# Designing a minibinder against a DUF1499 domain-containing protein

The target is a DUF1499 domain-containing protein from a marine sediment metagenome.

Target sequence: MKYNTTLKEAKLKILDIIKSLKRTIIINETENYIHAEVRTRTFKFVDDVEFYFDDTEKIIHFRSAARVGWSDMGVNRKRMKNIRKLYLM

Starting binder: QSAREMLVEALEKHSPKNASRMREILSKLRSDESIFRAVQLAYERAERLKAEEDIPDDDEIFDEIFLGFLEQAAAEEARRQ

Computed backbone of the complex, before any changes:
């Protein structure tokens, strides 16, 4: 996911998106990195969502993964699409 | 740990009644893969219905919808066994 702003602006936009998501908390953030946890409905399993900002290439690297392999029931792919959509709005 | 045990345990922590219902639904499926497919399909259908139908954002309502779809998905998977 490319950005055309400063690192700070791109990161703040991602943080705002994450804070708007249900069942999501920020675990850790640094200058160029964000880690959040998302709890699923029903089973309340925890998925990890990570963003790494490459300010040289102006690219946001994004990972969304379940801690338990089976809980990647297409949810992580759908989450990636939703976050990308919100970012481009 | 089997898919059935893991899922039932997770749900048992906050809804023993729903965990018991899910155990019965999943009892007809013989493989972890069939269980995961049924659960994934039910979850996707519940999320889609919630997005399309202006349903209140309530965990008990969502879980009831999910379990209803799970019953259907599990029956479909069982026919393939």
């Amino acid at each position: 996911m490319k950005y055309n702003t400063t690192l700070k602006e791109a990161k703040l936009k991602i943080l705002d998106i994450i804070k708007s998501l249900k069942r999501t908390i920020i675990i850790n953030e640094t200058e160029n990195y964000i880690h959040a946890e998302v709890r699923t409905r029903t089973f309340k399993f925890v998925d990890d969502v990570e963003f790494y900002f490459d300010d040289t290439e102006k690219i946001i690297h994004f990972r969304s993964a379940a801690r338990v392999g089976w809980s990647d029931m297409g949810v992580n792919r759908k989450r990636m699409k939703n976050i990308r959509k919100l970012y481009l709005m | 740990q089997s898919a059935r045990e893991m899922l039932v345990e997770a749900l048992e922590k906050h809804s023993p009644k729903n965990a018991s219902r899910m155990r019965e639904i999943l009892s007809k499926l013989r493989s972890d893969e069939s269980i995961f497919r049924a659960v994934q399909l039910a979850y996707e259908r519940a999320e889609r219905l919630k997005a399309e139908e202006d349903i209140p954002d309530d965990d008990e309502i969502f879980d009831e919808i999910f379990l209803g779809f799970l019953e259907q998905a599990a029956a479909e998977e069982a026919r393939r066994q």

All structures and binding outcomes here are computed predictions, not measurements.

## Step 1: E44Y

Does E44Y, in the binder's third helix, make binding tighter or looser than in the template, the best design so far?

Looser, by prediction, so the starting design stays. E44 only grazes target M73, yet with tyrosine there the complex cannot be placed reliably. So faint a contact does not explain the loss, though added bulk or the missing charge might.

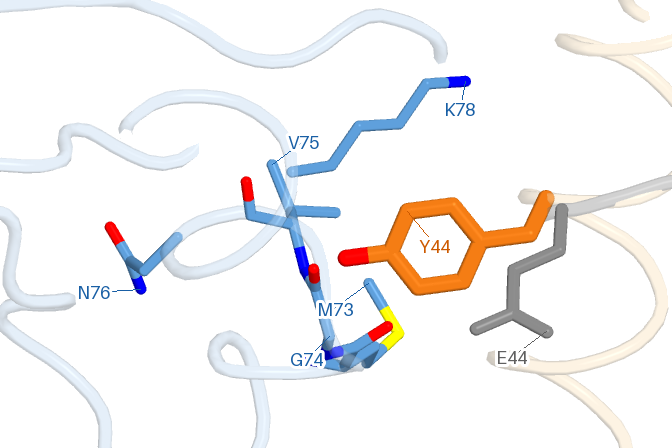
E44Y overlaid on the template's pose near target M73 and K78, with the old side chain gray, the new one orange and target residues blue. In every panel, a dashed line is a polar contact in that particular model; the text goes by what most predictions agree on, which may be fewer bonds.

## Step 2: F36Y

Is F36Y, also in helix 3, likely to gain or lose affinity?

Neither: predicted affinity holds, and the template is kept. F36 rests against target W70, whereas tyrosine merely brushes G69, W70 and S71. Binder M6 meanwhile reaches target F45, which may offset the lighter contact.

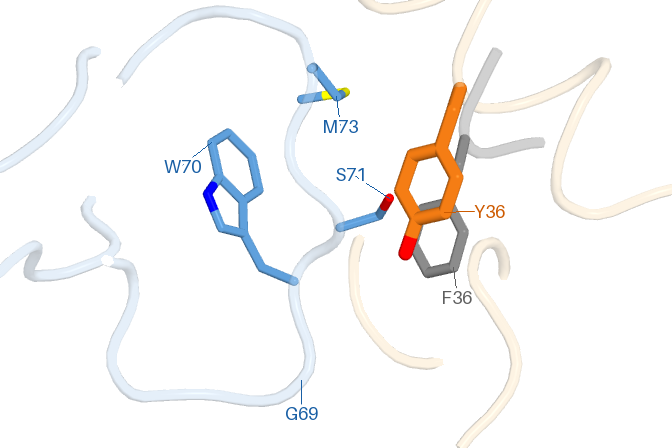
F36Y beside target G69, W70, S71 and M73.

## Step 3: Y43P/D57N

Should we expect Y43P/D57N to leave binding intact or change it?

Expect a large change for the worse, with no dependable pose. Binder Y43 hydrogen-bonds to the backbone of target R41 and lies against R41 and V75. D57, in a binder loop, forms salt bridges with target K22 and R41. Proline removes the ring and may distort helix 3, while asparagine removes the charge. Either could be responsible.

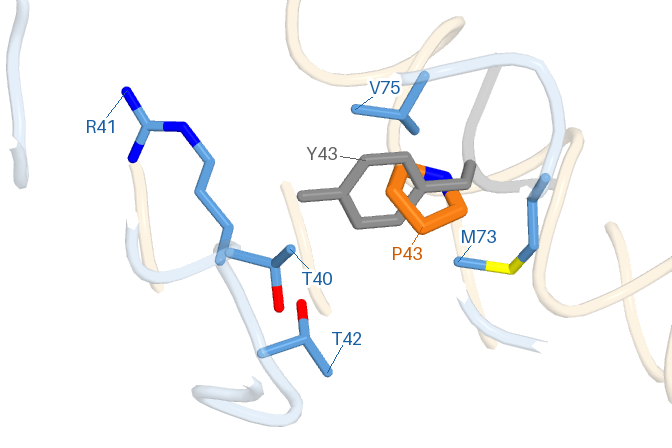
Y43P superposed on the template's pose near target R41, M73 and V75.

## Step 4: L11A/E47V

Assume L11A/E47V is introduced. Is binding predicted to drop?

Yes, steeply, and the binder's position becomes uncertain. L11 in helix 1 touches target T42, and E47 in helix 3 pairs with target R41. Alanine probably leaves a gap and valine cannot form a salt bridge, but their effects cannot be separated here.

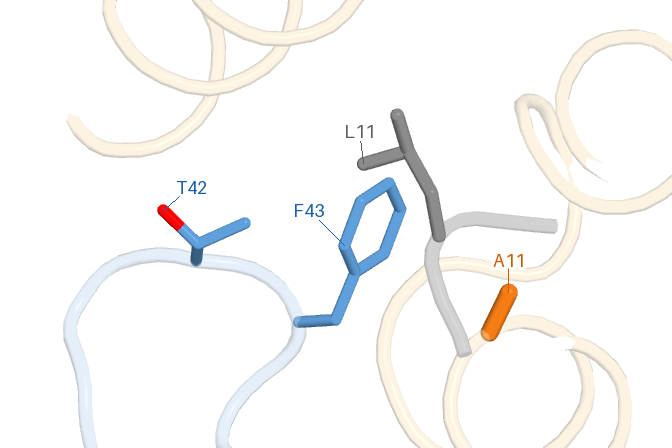
L11A next to target T42 and F43.

## Step 5: M6Y/H14R/D59E

Does M6Y/H14R/D59E bind more tightly or more loosely than the template?

Far more loosely, according to the prediction, which settles on no clear arrangement. In helix 1, M6 contacts target V68 and W70, while H14 hydrogen-bonds to the backbone of target T42 and leans on K44. D59 in helix 4 pairs with target R41 and K44. Every replacement is larger, and arginine brings positive charge toward a lysine, so crowding and repulsion are both plausible.

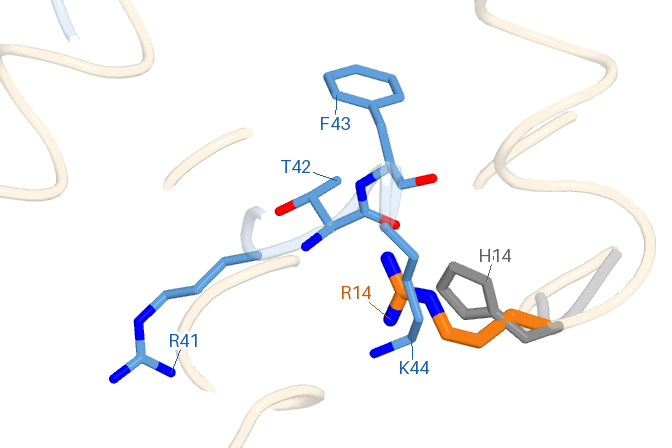
H14R laid onto the template's pose by target T42 and K44.

## Step 6: D63H

Would D63H, in helix 4, gain or lose affinity?

It is predicted to lose a great deal. D63 sits against T42 in a target loop and hydrogen-bonds to it, and the histidine variant has no trustworthy pose. This lone replacement suggests that the site needs a compact, negatively charged hydrogen-bond acceptor, which a larger, mostly neutral ring imitates poorly.

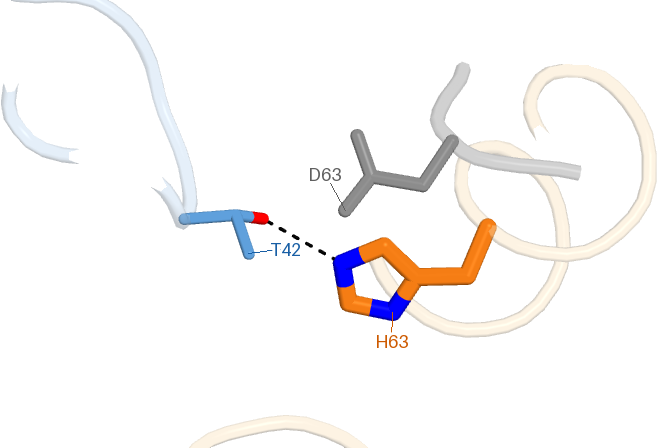
D63H facing target T42.

## Step 7: M6I/Q40F

Should we expect binding to stay intact with M6I/Q40F?

No, predicted binding deteriorates sharply, and the docking is unresolved. M6 normally meets target V68 and W70, while Q40 in helix 3 touches target M73 and hydrogen-bonds to its backbone. Phenylalanine cannot make that bond, and branched isoleucine reshapes the packing at position 6. Neither change is tested alone.

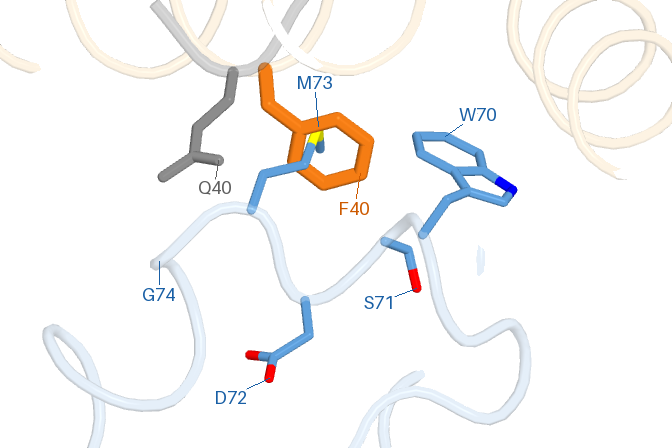
Q40F set on the template's pose near target W70 and M73.

## Step 8: M6L/A10H/F36M

Suppose we make M6L/A10H/F36M. Is binding predicted to fall?

Yes, a long way, and no convincing complex emerges. A10 in helix 1 nestles against target F43 and F45, while M6 and F36 both touch target W70. Leucine and methionine remain hydrophobic, so the bulky, polar histidine in alanine's place is the natural suspect, although this combination cannot prove it.

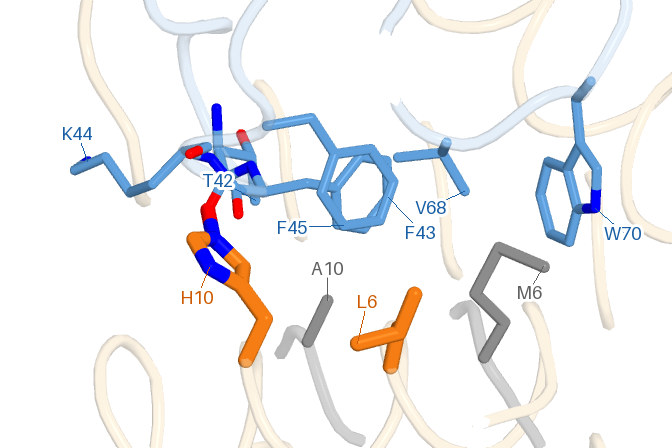
A10H and M6L near target F43, F45, V68 and W70.

## Step 9: M6I/F36S

Is binding tighter or looser with M6I/F36S?

Neither: it is modelled as about the same, and the template stays. I6 keeps target W70 and trades V68 for F45, while S36 touches target M73 in place of W70. Both positions seem adaptable in this setting. That points toward Q40F as the trouble in step 7, though the variants also differ at position 36.

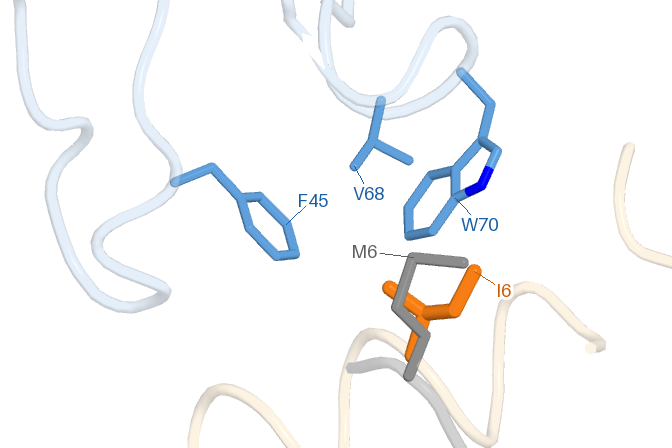
M6I among target F45, V68 and W70.

## Step 10: L7Y

Is L7Y, in helix 1, likely to gain or lose affinity?

It is likely to gain, and it becomes the template. Tyrosine keeps leucine's contacts with target F43, F45 and W70, extends to M73 and hydrogen-bonds to the W70 backbone. Binder A3 now touches target W70 and M6 adds F45 and S71, while D57 stops packing against target K22. The ring probably fills this aromatic patch better, with its hydroxyl securing the edge.

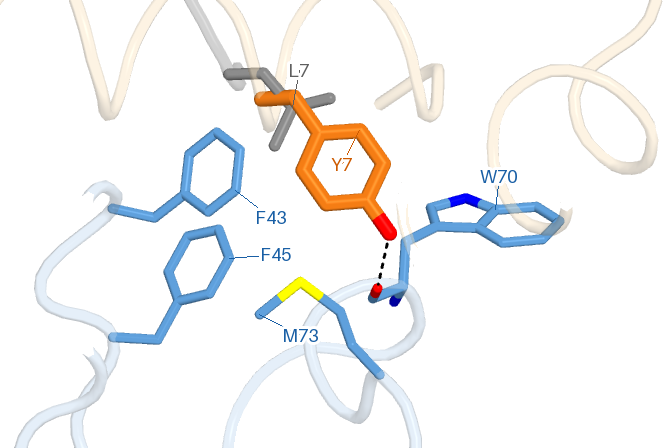
L7Y with target F43, F45, W70 and M73.

## Step 11: A3P/K50E

Should we expect A3P/K50E to preserve binding or alter it?

Expect a change for the better, and both replacements carry forward. K50 in helix 3 holds a positive charge close to target K22 and R41, whereas E50 forms a salt bridge with R41. Binder E47 also pairs with target K78, and D58 gains a backbone hydrogen bond to R41. P3 touches target W70 as alanine does, near the start of helix 1, where proline is usually tolerated. Turning repulsion into attraction is the likelier explanation, but it is not isolated.

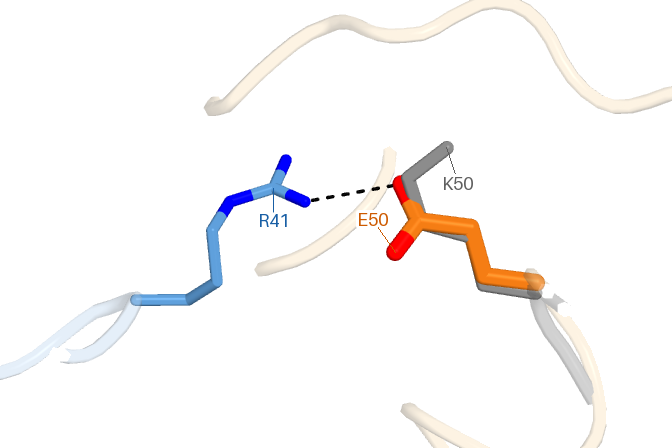
K50E beside target R41.

## Step 12: F36Y/E44D/L49Y

Assume F36Y/E44D/L49Y is introduced, all in helix 3. Is binding predicted to drop?

No, it is predicted to rise, and this variant becomes the template. Where E44 only skims target M73, the shorter D44 forms a salt bridge with K78 on a target helix. Y36 keeps phenylalanine's contacts with target W70 and M73, and position 49 has no lasting contact before or after. Since F36Y was neutral in step 2, the new charge pair is a reasonable explanation, though either tyrosine may contribute.

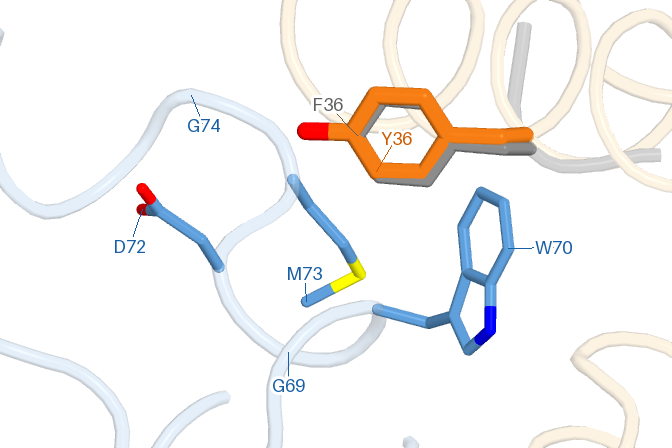
F36Y near target W70 and M73.

## Step 13: Y36S/E50R

Does Y36S/E50R bind more tightly or more loosely than the template?

Much more loosely, by prediction. S36 loses hold of target W70 and M73, and R50 puts a like charge against target R41 in place of a salt bridge. Binder Y7 loses M73 and its bond to the W70 backbone, and M6 loses S71, although Y43 gains target F43. Serine was tolerated in step 9, which casts suspicion on the charge reversal, but the ring at 36 may matter more now that Y7 is present.

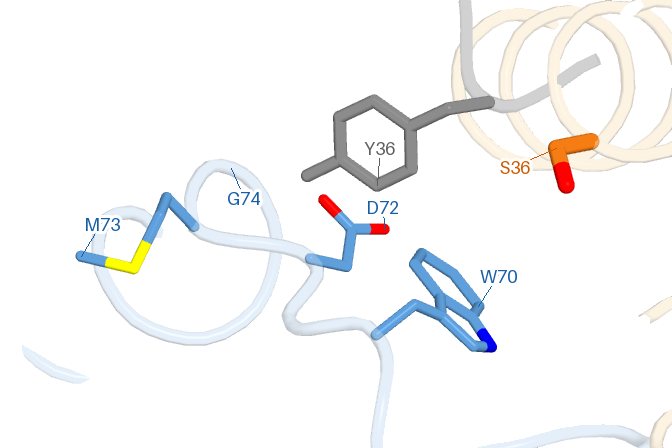
Y36S near target W70 and M73.

## Step 14: F66Y

Would F66Y, in helix 4, gain or lose affinity?

A heavy loss is predicted, leaving the binding mode undefined. F66 presses against target T42 and F43, and tyrosine adds only a hydroxyl. The site may be too tight for it, or may bury it without a hydrogen-bond partner. The same chemical change that was harmless at position 36 is costly here.

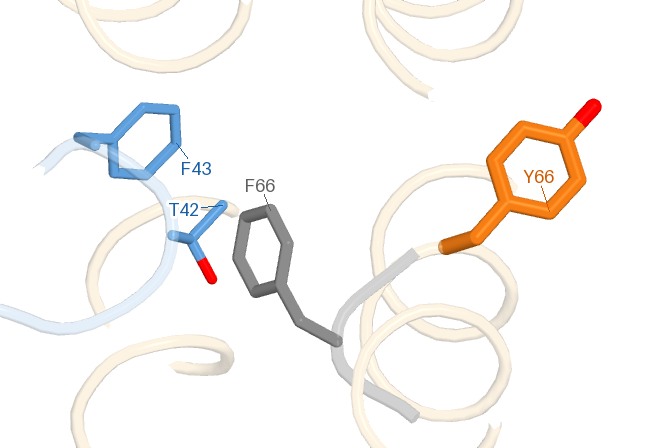
F66Y overlaid on the template's pose at target T42 and F43.

## Step 15: M6H/H14N

Should we expect M6H/H14N to leave binding intact?

Yes, predicted binding is about level, so the template is unchanged. H6 retains methionine's contacts with target F45, V68 and W70, and hydrogen-bonds to S71. Like histidine, N14 bonds to the backbone of target T42 and touches K44. Each replacement appears to do its predecessor's job.

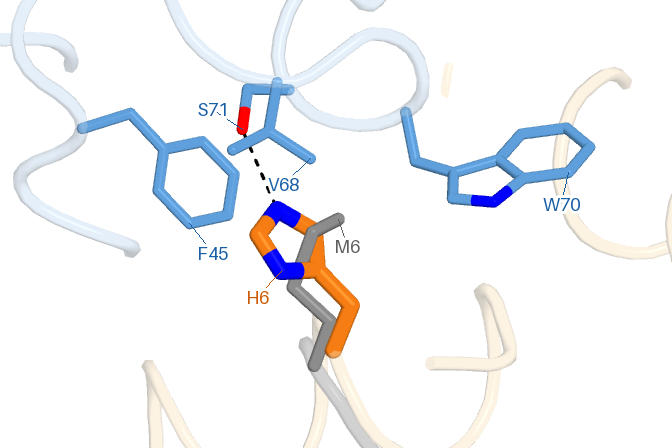
M6H with target F45, V68, W70 and S71.

## Step 16: Y43Q/E50D/F62Q

Suppose Y43Q/E50D/F62Q is introduced. Is binding predicted to weaken?

Yes, greatly. Q43 keeps target M73 but gives up tyrosine's packing on R41 and V75 and its bond to the R41 backbone. D50 still pairs with R41, and Q62 in helix 4 still touches it and adds a hydrogen bond. However, binder D58 and D59 lose their hydrogen bond and salt bridge, respectively, to that arginine. The rings at 43 and 62 may hold R41 in place for its polar partners, though no single replacement can be blamed.

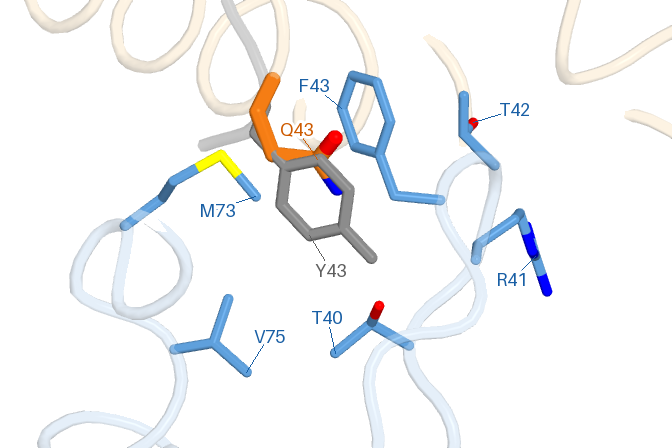
Y43Q near target R41, M73 and V75.

## Step 17: L11I

Is binding tighter or looser with L11I?

Neither: the prediction is roughly unchanged, and the template is kept. Isoleucine touches target T42 as leucine does. Binder M6 loses target V68, Y7 loses M73, and H14 loses its bond to the T42 backbone, which suggests that these contacts have some slack.

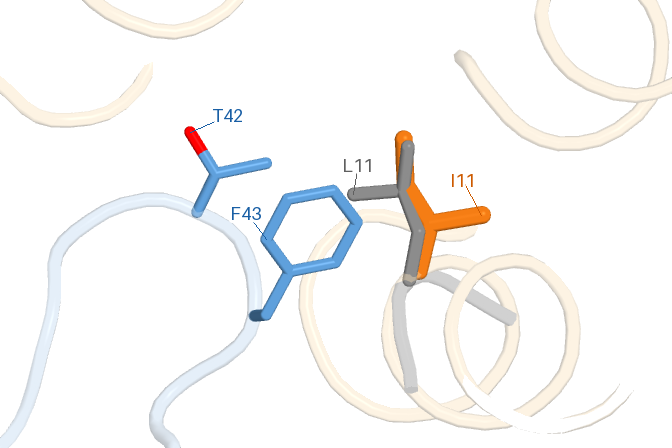
L11I next to target T42 and F43.

## What this target wants from a binder

The best design comes from step 12 and carries A3P/L7Y/F36Y/E44D/L49Y/K50E. It is predicted to bind far better than the starting design, with a confidently modelled interface.

Final binder: QSPREMYVEALEKHSPKNASRMREILSKLRSDESIYRAVQLAYDRAERYEAEEDIPDDDEIFDEIFLGFLEQAAAEEARRQ

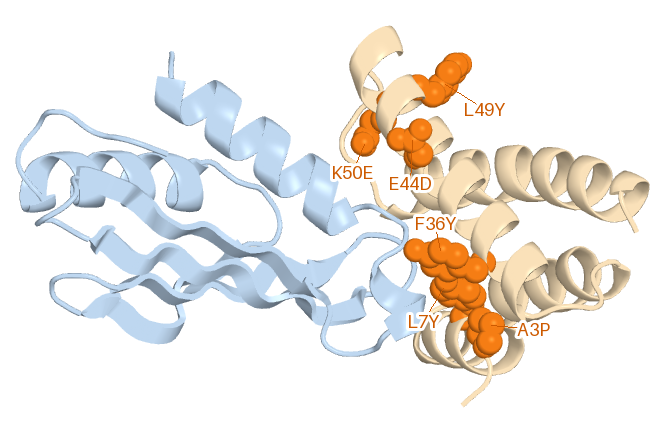
The final complex, with the target pale blue, the binder pale orange and side chains that differ from the start shown as orange spheres.

The predictions favor close packing over target F43, F45, W70 and M73. Tyrosine at binder position 7 is the one improvement traced to a single replacement, combining an aromatic ring with a backbone hydrogen bond. Position 10 probably needs to stay small, while position 6 accepts methionine, isoleucine or histidine in the combinations tried. Either phenylalanine or tyrosine serves at 36.

They also favor acids facing the target's positive charges: binder D44 and E47 toward K78, and E50, D57 and D59 toward R41, with the rings of Y43 and F62 against that arginine. At target T42 and F43, they favor keeping binder D63 and F66, with leucine or isoleucine at 11 and histidine or asparagine at 14.

The clearest replacements to avoid are D63H, F66Y and E44Y, each predicted to weaken binding on its own. Combined changes also argue, less directly, against positive charge near target R41, bulk at binder position 10, phenylalanine at 40 and removal of the rings at 43 and 62.